The target is a cysteine dioxygenase family protein from a Vulcanimicrobiota bacterium.

Target sequence: MTEVNNFGYSLLPGGELVFRQLIDELRDRGPLSRASSDIGTLLGQNARQWPGRETLLSRPGDYTRTRVYRDANFELLLLNWSAGATSAIHDHGGQHCWMLVLDGALVVDDYVRLDGGEVSGVAEVESRETRTLGPGAMDLRSGPFDLHRVGATPQSQAVSLHLYARPLQEFLVYDPPARRCDRAYSVYDAIVLDDRVVVRA

Starting binder sequence: MYKIIDAKVFGVKALEELGDEITVEAEVELELKDDNGNVITKDKFVIIIIKKEDYNKESVKKILVDSGYVVASVS

This is the structural model for those sequences.
């Protein structure tokens, strides 16, 4: 069943706000700290309340970003990765980012920015470890030099929960062969309004 | 991956306000360049967070073009 909300958007079935307990716990903490190792535990304990893949926007060959919650101190997103979808190599705009795999598997390629710069332009990066993360596994990024590229395998899709210690807006994407990085702006494919998932049909 | 090389912004609609920021939907036509140098044009709606002072077509166009990339939302 498809409904249209006050903004002319189609409402997803079963799109009620989930993670209420997690959101309440996070709000009670105030500004999130890079040193808070208990955030990963909190995410893991509460993440099973997610709505299921069929309630998330899907885009062949790509991933989608659904903003579940935002306030001045953090934002929480669900990402739905079609098979073979991959992100750019990127930082997180100076924010802490916790990524928890909820379903499927994600390949995480680590990179480090070597030149100490925090702006677009010439950038030297070096590849590090590649890991495959399954459900319940966590990836944490902190600081402007801690980069990654994330992708679903070519054979299967995945879902991840992302927490940013402050809402992400601008960040850098990297092209190592070109020795360059450029500014990028965070875009949502869907958002939660009034406990309902809103997406353009 | 695509790089935004130009944008036309047809409208900007506020969806949510929080403090000095607004979540907006922008109806846009994006001129995109892929890794092979091919250029395509794509009509779409994008959802972004901007400052209240940027709640107009020209500022949103500048944000999209000056940022250079829309990493997750080209299809």
């Amino acid at each position: 069943m498809t409904e249209v909300n006050n903004f002319g958007y189609s409402l997803l079935p079963g799109g009620e706000l989930v993670f209420r307990q997690l959101i309440d716990e996070l709000r009670d903490r105030g500004p999130l700290s890079r040193a808070s190792s208990d955030i990963g535990t909190l995410l893991g304990q509460n993440a099973r309340q997610w709505p299921g893949r069929e309630t998330l926007l899907s885009r062949p060959g790509d991933y989608t970003r659904t903003r579940v919650y935002r306030d001045a101190n953090f934002e929480l997103l669900l990402l739905n990765w079609s098979a073979g979808a991959t992100s750019a190599i990127h930082d997180h705009g100076g924010q802490h980012c916790w990524m928890l795999v909820l379903d499927g598997a994600l390949v995480v390629d680590d990179y480090v920015r070597l030149d100490g710069g925090e702006v677009s332009g010439v950038a030297e990066v070096e590849s590090r470890e590649t890991r495959t993360l399954g459900p319940g596994a966590m990836d944490l990024r902190s600081g402007p030099f801690d980069l990654h590229r994330v992708g679903a395998t070519p054979q299967s899709q995945a879902v991840s929960l992302h927490l940013y210690a402050r809402p992400l807006q601008e960040f850098l994407v990297y092209d190592p062969p070109a020795r360059r990085c450029d500014r990028a702006y965070s875009v949502y494919d869907a958002i939660v309004l009034d406990d309902r998932v809103v997406v353009r049909a | 991956m695509y790089k935004i090389i130009d944008a036309k912004v047809f409208g900007v609609k506020a969806l949510e306000e929080l403090g000095d920021e607004i979540t907006v939907e922008a109806e846009v036509e994006l001129e995109l360049k892929d890794d092979n140098g091919n250029v395509i044009t794509k009509d779409k709606f994008v959802i972004i967070i901007i400052k209240k002072e940027d709640y107009n077509k020209e500022s949103v166009k500048k944000i999209l073009v000056d940022s250079g990339y829309v990493v997750a939302s080209v299809s």

All structures and binding effects described here are computed predictions, not experimental measurements.

Problem: What does I63->N, in the binder's helix, do to binding?

Solution: It is predicted to diminish binding, so the starting design remains the current lead. I63 rests against target Y185, and polar asparagine probably suits that ring less well, though the variant cannot be placed reliably.

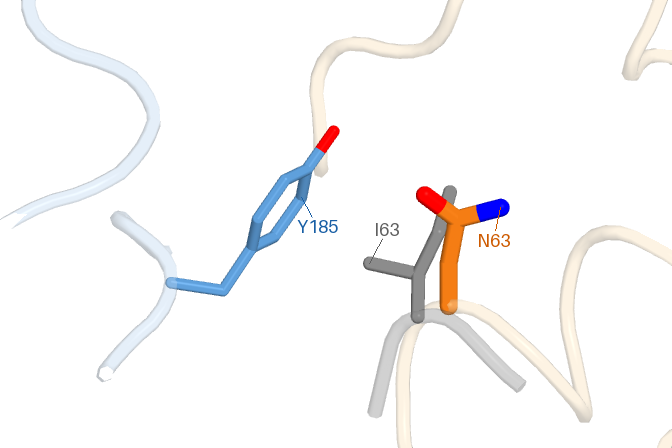
I63->N beside target Y185, with the old side chain gray, the new one orange and the target blue. In every panel, a dashed line is a polar contact in that particular model; the text counts only contacts that most of the models share.

Problem: How does I47->W, in the binder's third strand, fare?

Solution: The predicted loss is large, and the change is dropped. I47 touches target Y188 and I191 and makes a backbone hydrogen bond with Y188. The variant has no dependable binding position, leaving the cause unclear.

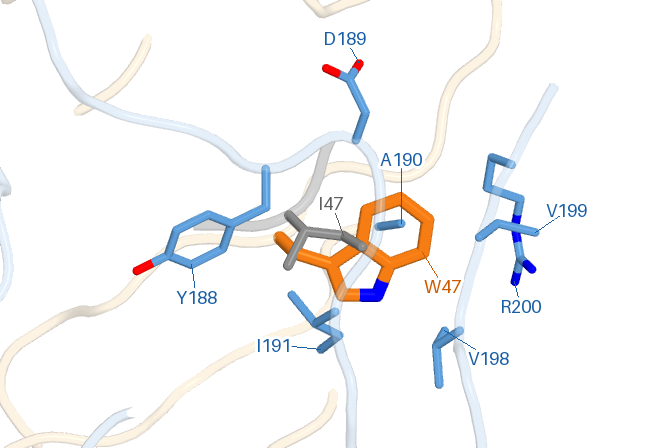
I47->W with target Y188, I191, V198 and R200.

Problem: What follows from I49->T/A72->G, in the third strand and a loop?

Solution: A predicted gain makes this the current lead. T49 keeps isoleucine's contact with target R70 and its backbone hydrogen bonds to Q169 and Y185, but stops packing against Y188. G72 keeps a backbone bond to target R59 and loses Y63, while binder K13 gains target F7. These contacts neither explain the gain nor single out either change.

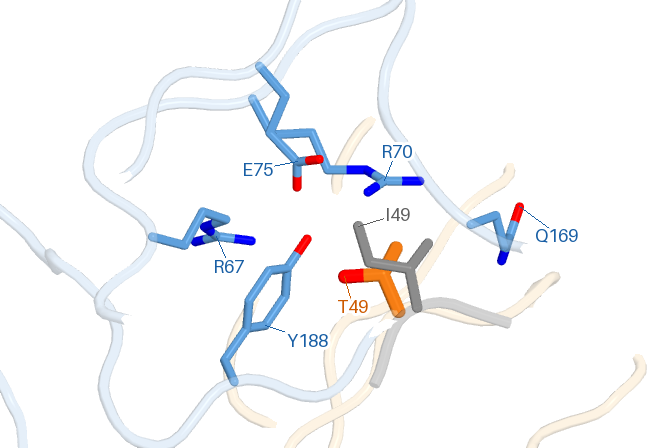
I49->T with target R70, Q169 and Y188.

Problem: Does A14->R, in the first strand, matter?

Solution: Predicted binding is about the same, and the current lead stands. Alanine only grazes target F7, and arginine finds no lasting partner.

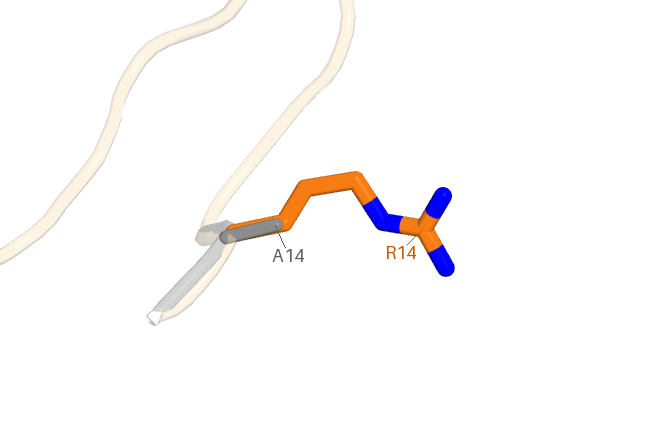
A14->R, with no target residue near enough to draw.

Problem: What about S67->H/G68->K, in the loop after the helix?

Solution: The pair is predicted to boost binding and becomes the current lead. H67 trades serine's backbone hydrogen bond with target A184 for a hydrogen bond to E170, and extends its packing from A184 and Y185 to E170 and R183. Where glycine only brushed target R183, K68 bonds to its backbone and lies against D182. This broader contact may outweigh binder D66's lost backbone bond to target R183, though neither change is tested alone.

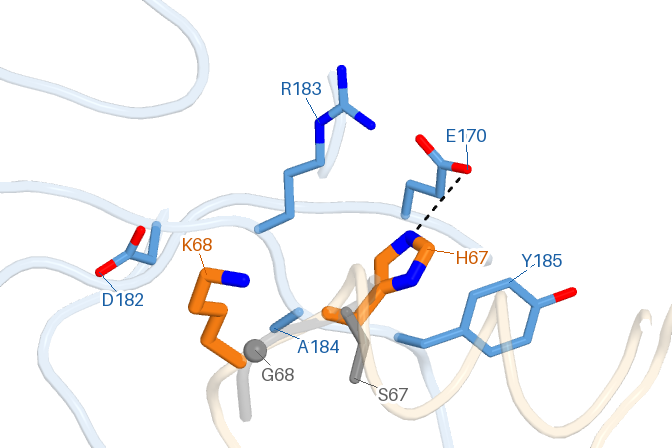
S67->H/G68->K with target E170 and D182 through Y185.

Problem: How does binding respond to F45->Y in the third strand?

Solution: The prediction hardly moves, so F45 stays. Either ring lies against target R200, and the added hydroxyl appears to offer little.

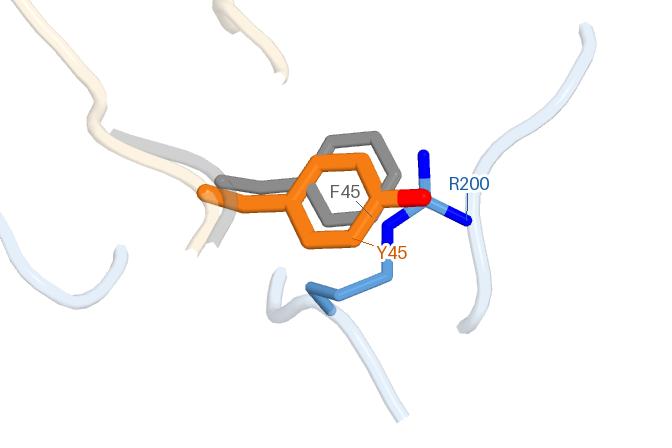
F45->Y beside target R200.

Problem: What is the effect of E21->V in the second strand?

Solution: Predicted binding holds level, and the change is not kept. The salt bridge to target R70 disappears, as does binder T49's backbone bond to target Q169, suggesting that both are dispensable.

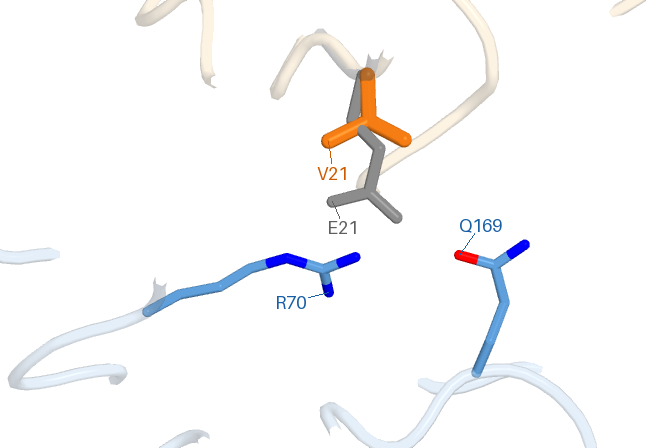
E21->V with target R70 and Q169.

Problem: What happens when I47->V shortens a third-strand side chain?

Solution: Little difference is predicted, and the current lead remains. Valine loses isoleucine's contact with target Y9 but preserves the packing and backbone bond with Y188, which may be enough.

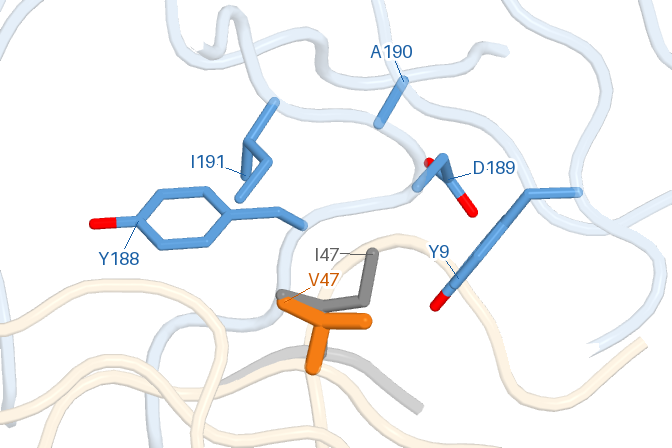
I47->V with target Y9, Y188 and I191.

Problem: How does D66->Y, in the helix, compare?

Solution: It is predicted to bind about equally well, so D66 stays. Aspartate scarcely reaches target R183, whereas tyrosine packs against it and forms a hydrogen bond. Lost contacts with target F7 and Y9 elsewhere may offset this.

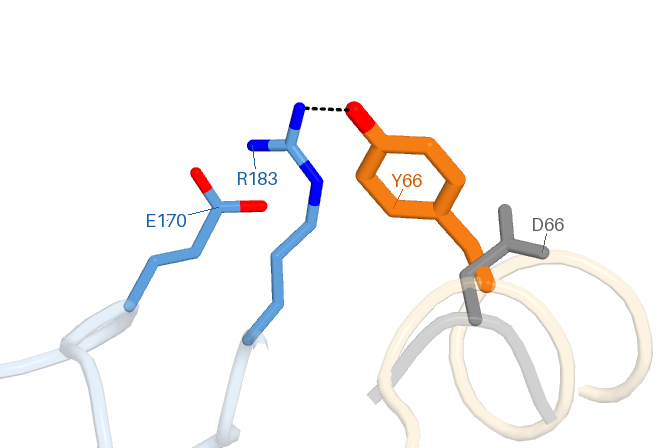
D66->Y with target E170 and R183.

Problem: What does the second-strand charge reversal E21->R do?

Solution: It brings a predicted loss and is discarded. The salt bridge to target R70 goes, arginine finds no stable contact, and the binder shifts. Since valine is tolerated here, repulsion from R70 is a likelier cause than the missing bridge.

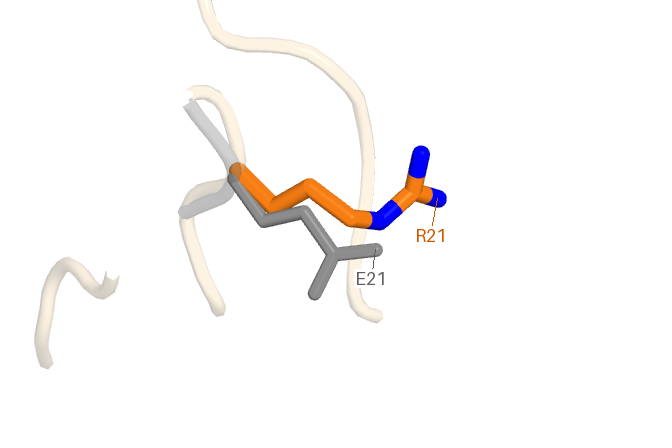
E21->R, with the old binder overlaid on the new pose and no target residue close enough to show.

Problem: What comes of F45->W/K68->Y, in the third strand and the loop after the helix?

Solution: Predicted binding is essentially unchanged, and neither is adopted. W45 meets target R200 as phenylalanine does. Y68 gives up lysine's contact with target D182 and backbone bond with R183, so these may not be essential.

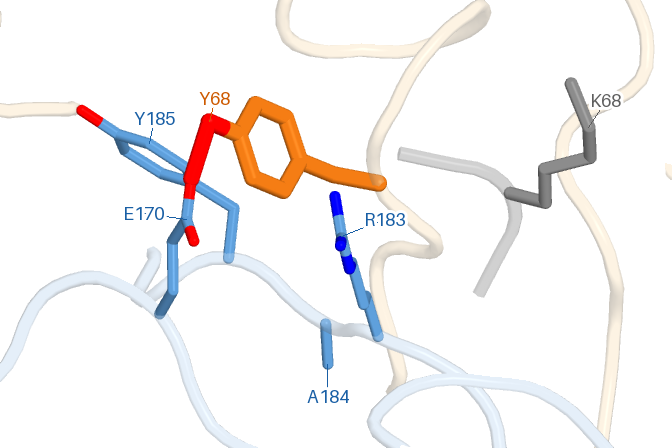
K68->Y near target R183, A184 and Y185, with the old binder overlaid on the new pose.

Problem: How does E16->A/V74->L, in the first strand and the tail, fare?

Solution: It is predicted to diminish binding greatly, and the current lead stays. A16 loses glutamate's salt bridge to target R67 and contact with L193. V74 only skims target D62, while L74, in a shifted binder, reaches residues including R65, H90 and F171. Losing E16 may outweigh these additions, but the trial cannot separate the changes.

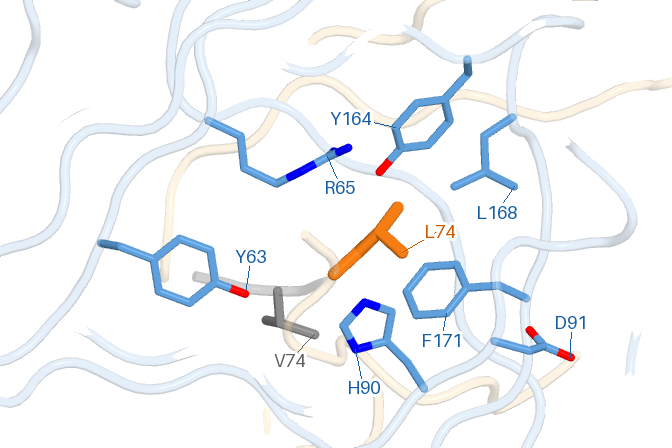
V74->L among target R65, H90, Y164 and F171, with the old binder overlaid on the new pose.

Problem: Does L18->I, in the first strand, alter binding?

Solution: Not appreciably, by the prediction, so L18 remains. Both isomers lie against target R70. Isoleucine adds target D71, while contacts with F7 and Y9 are lost elsewhere.

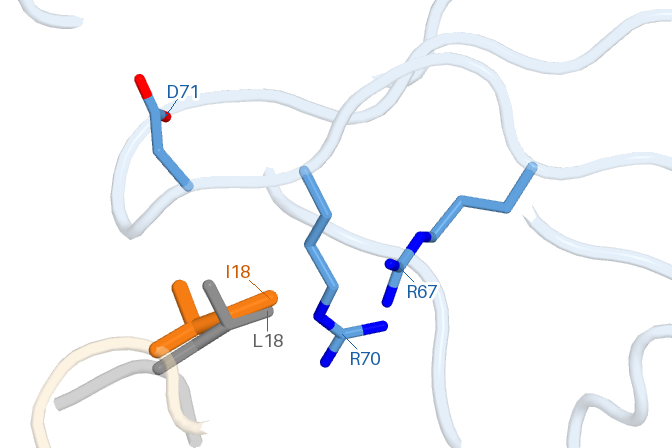
L18->I with target R67, R70 and D71.

Problem: What results from L15->K/I50->V, in the first and third strands?

Solution: A large predicted loss rules the pair out. L15 nestles against target F7 and I191, whereas K15 puts a positive charge near target R67, and the binder sits differently. V50 loses only faint contacts with target Q169 and Y185, so lysine is the likelier, though unproven, cause.

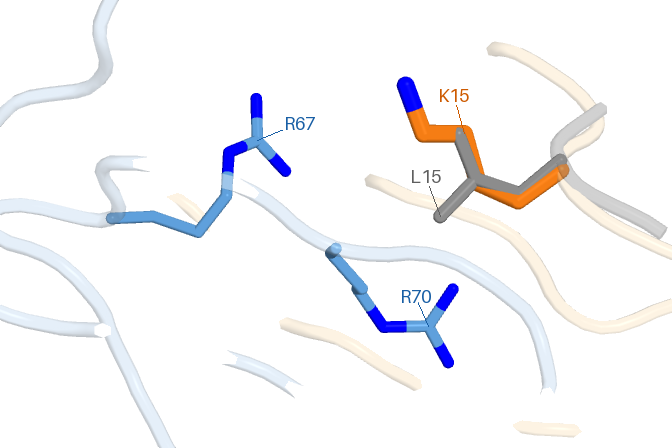
L15->K near target R67 and R70, with the old binder overlaid on the new pose.

Problem: What about A14->H/S73->N, in the first strand and the tail?

Solution: The predicted effect is neutral, and the current lead holds. H14 loses alanine's glancing touch on target F7. N73 gives up serine's hydrogen bonds to target R59 and D62, which seem to count for little.

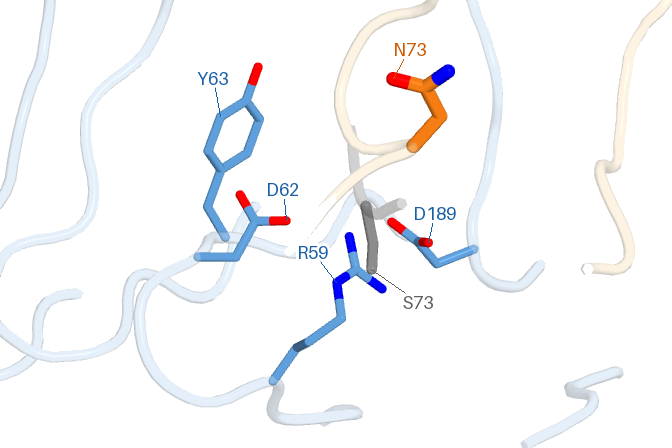
S73->N with target R59, D62 and Y63.

Problem: What does I47->W do in the third strand of the current lead?

Solution: Here it is predicted to boost binding, and it is carried forward. Tryptophan retains isoleucine's contacts with target Y9 and Y188, backbone bond included, and spreads its broad ring to A190, I191, V198, V199 and R200. Binder K13 and L15 also gain target Y9. The same change gives a large predicted loss in the starting design, so its surroundings matter. Nearby T49 may help accommodate it, but no trial isolates that.

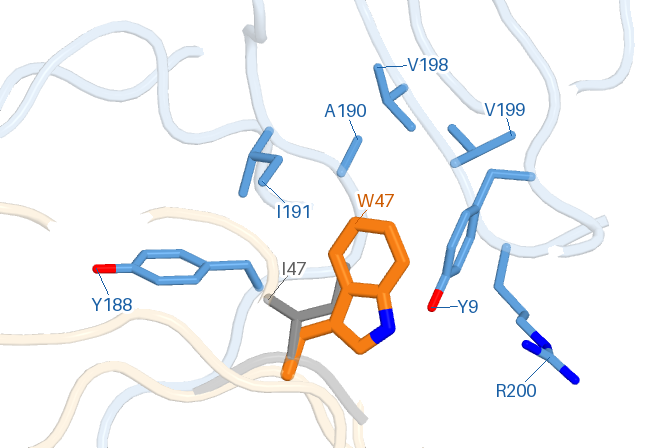
I47->W among target Y9, Y188, A190, I191 and V198 through R200.

Problem: How does I63->V/Y69->K, in the helix and fourth strand, compare?

Solution: Predicted binding is comparable, and the pair is left out. V63 still touches target Y185. K69 loses tyrosine's contact with target D182 but keeps V173, A184 and the backbone bond with Y185, adding another with R183.

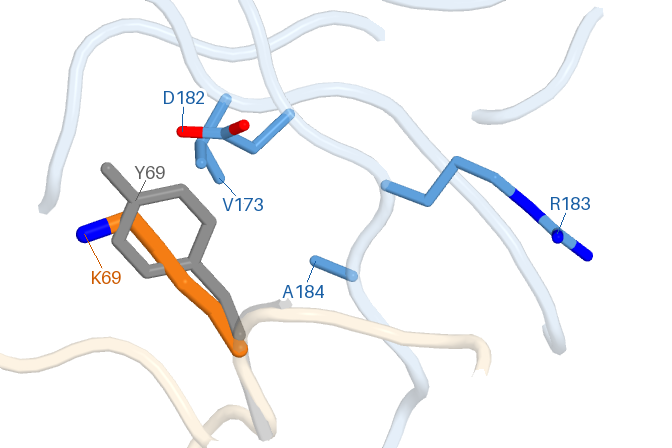
Y69->K with target V173, D182, R183 and A184.

Problem: What is the effect of K3->Q/E16->T, both in the first strand?

Solution: Binding is predicted to diminish sharply, so the current lead is retained. K3 and E16 form salt bridges with target D182 and R67 respectively, which neutral side chains cannot reproduce. That may explain the loss, but the variant's placement is uncertain and neither change is isolated.

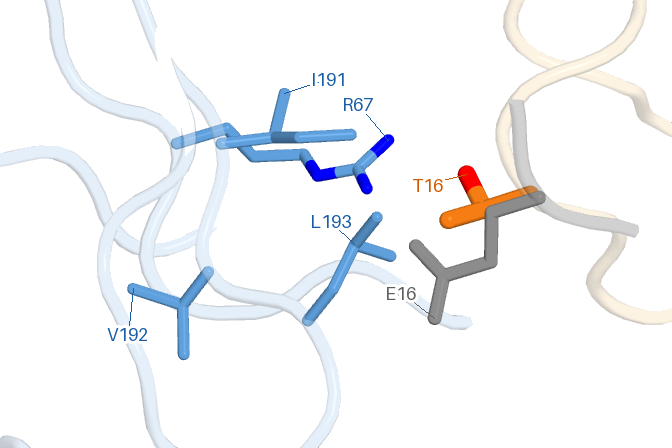
E16->T near target R67 and L193, with the variant overlaid on the earlier design's pose.

The best design carries I47->W/I49->T/S67->H/G68->K/A72->G, a large predicted gain over the start, and its interface is modelled with confidence.

Final binder sequence: MYKIIDAKVFGVKALEELGDEITVEAEVELELKDDNGNVITKDKFVWITIKKEDYNKESVKKILVDHKYVVGSVS

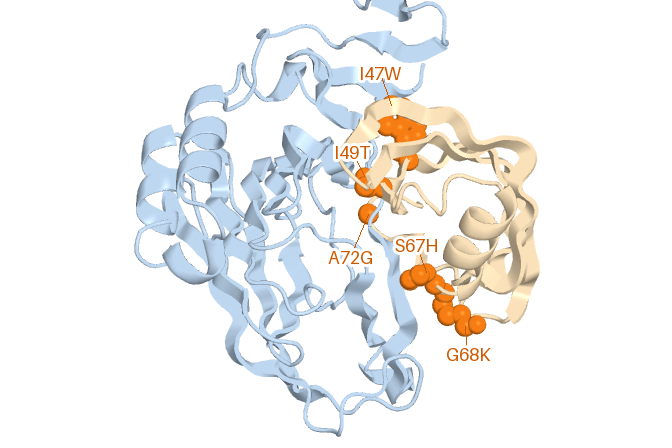
The final complex, with the target pale blue, the binder pale orange and side chains that differ from the start as orange spheres.

The predictions favor a binder whose backbone pairs with target Y188 through position 47 and with target Y185 through position 69. Tryptophan at 47 covers the patch between target Y9, I191 and R200, but it helps only in the design already carrying T49, H67, K68 and G72. Of these, H67 and K68 together broaden contact around target E170 and D182 through Y185.

Binder position 63 appears to need a hydrophobic side chain, such as isoleucine or valine, against target Y185. On the evidence of paired changes, position 15 should stay hydrophobic beside target I191, position 16 acidic opposite target R67, and perhaps position 3 basic opposite target D182. Binder position 45 accepts each aromatic tried against target R200, and positions 14, 18, 66 and 73 show some latitude.

The predictions argue against asparagine at binder position 63, removing the charge at 16, and placing positive charge at 15 or 21, near target R67 and R70.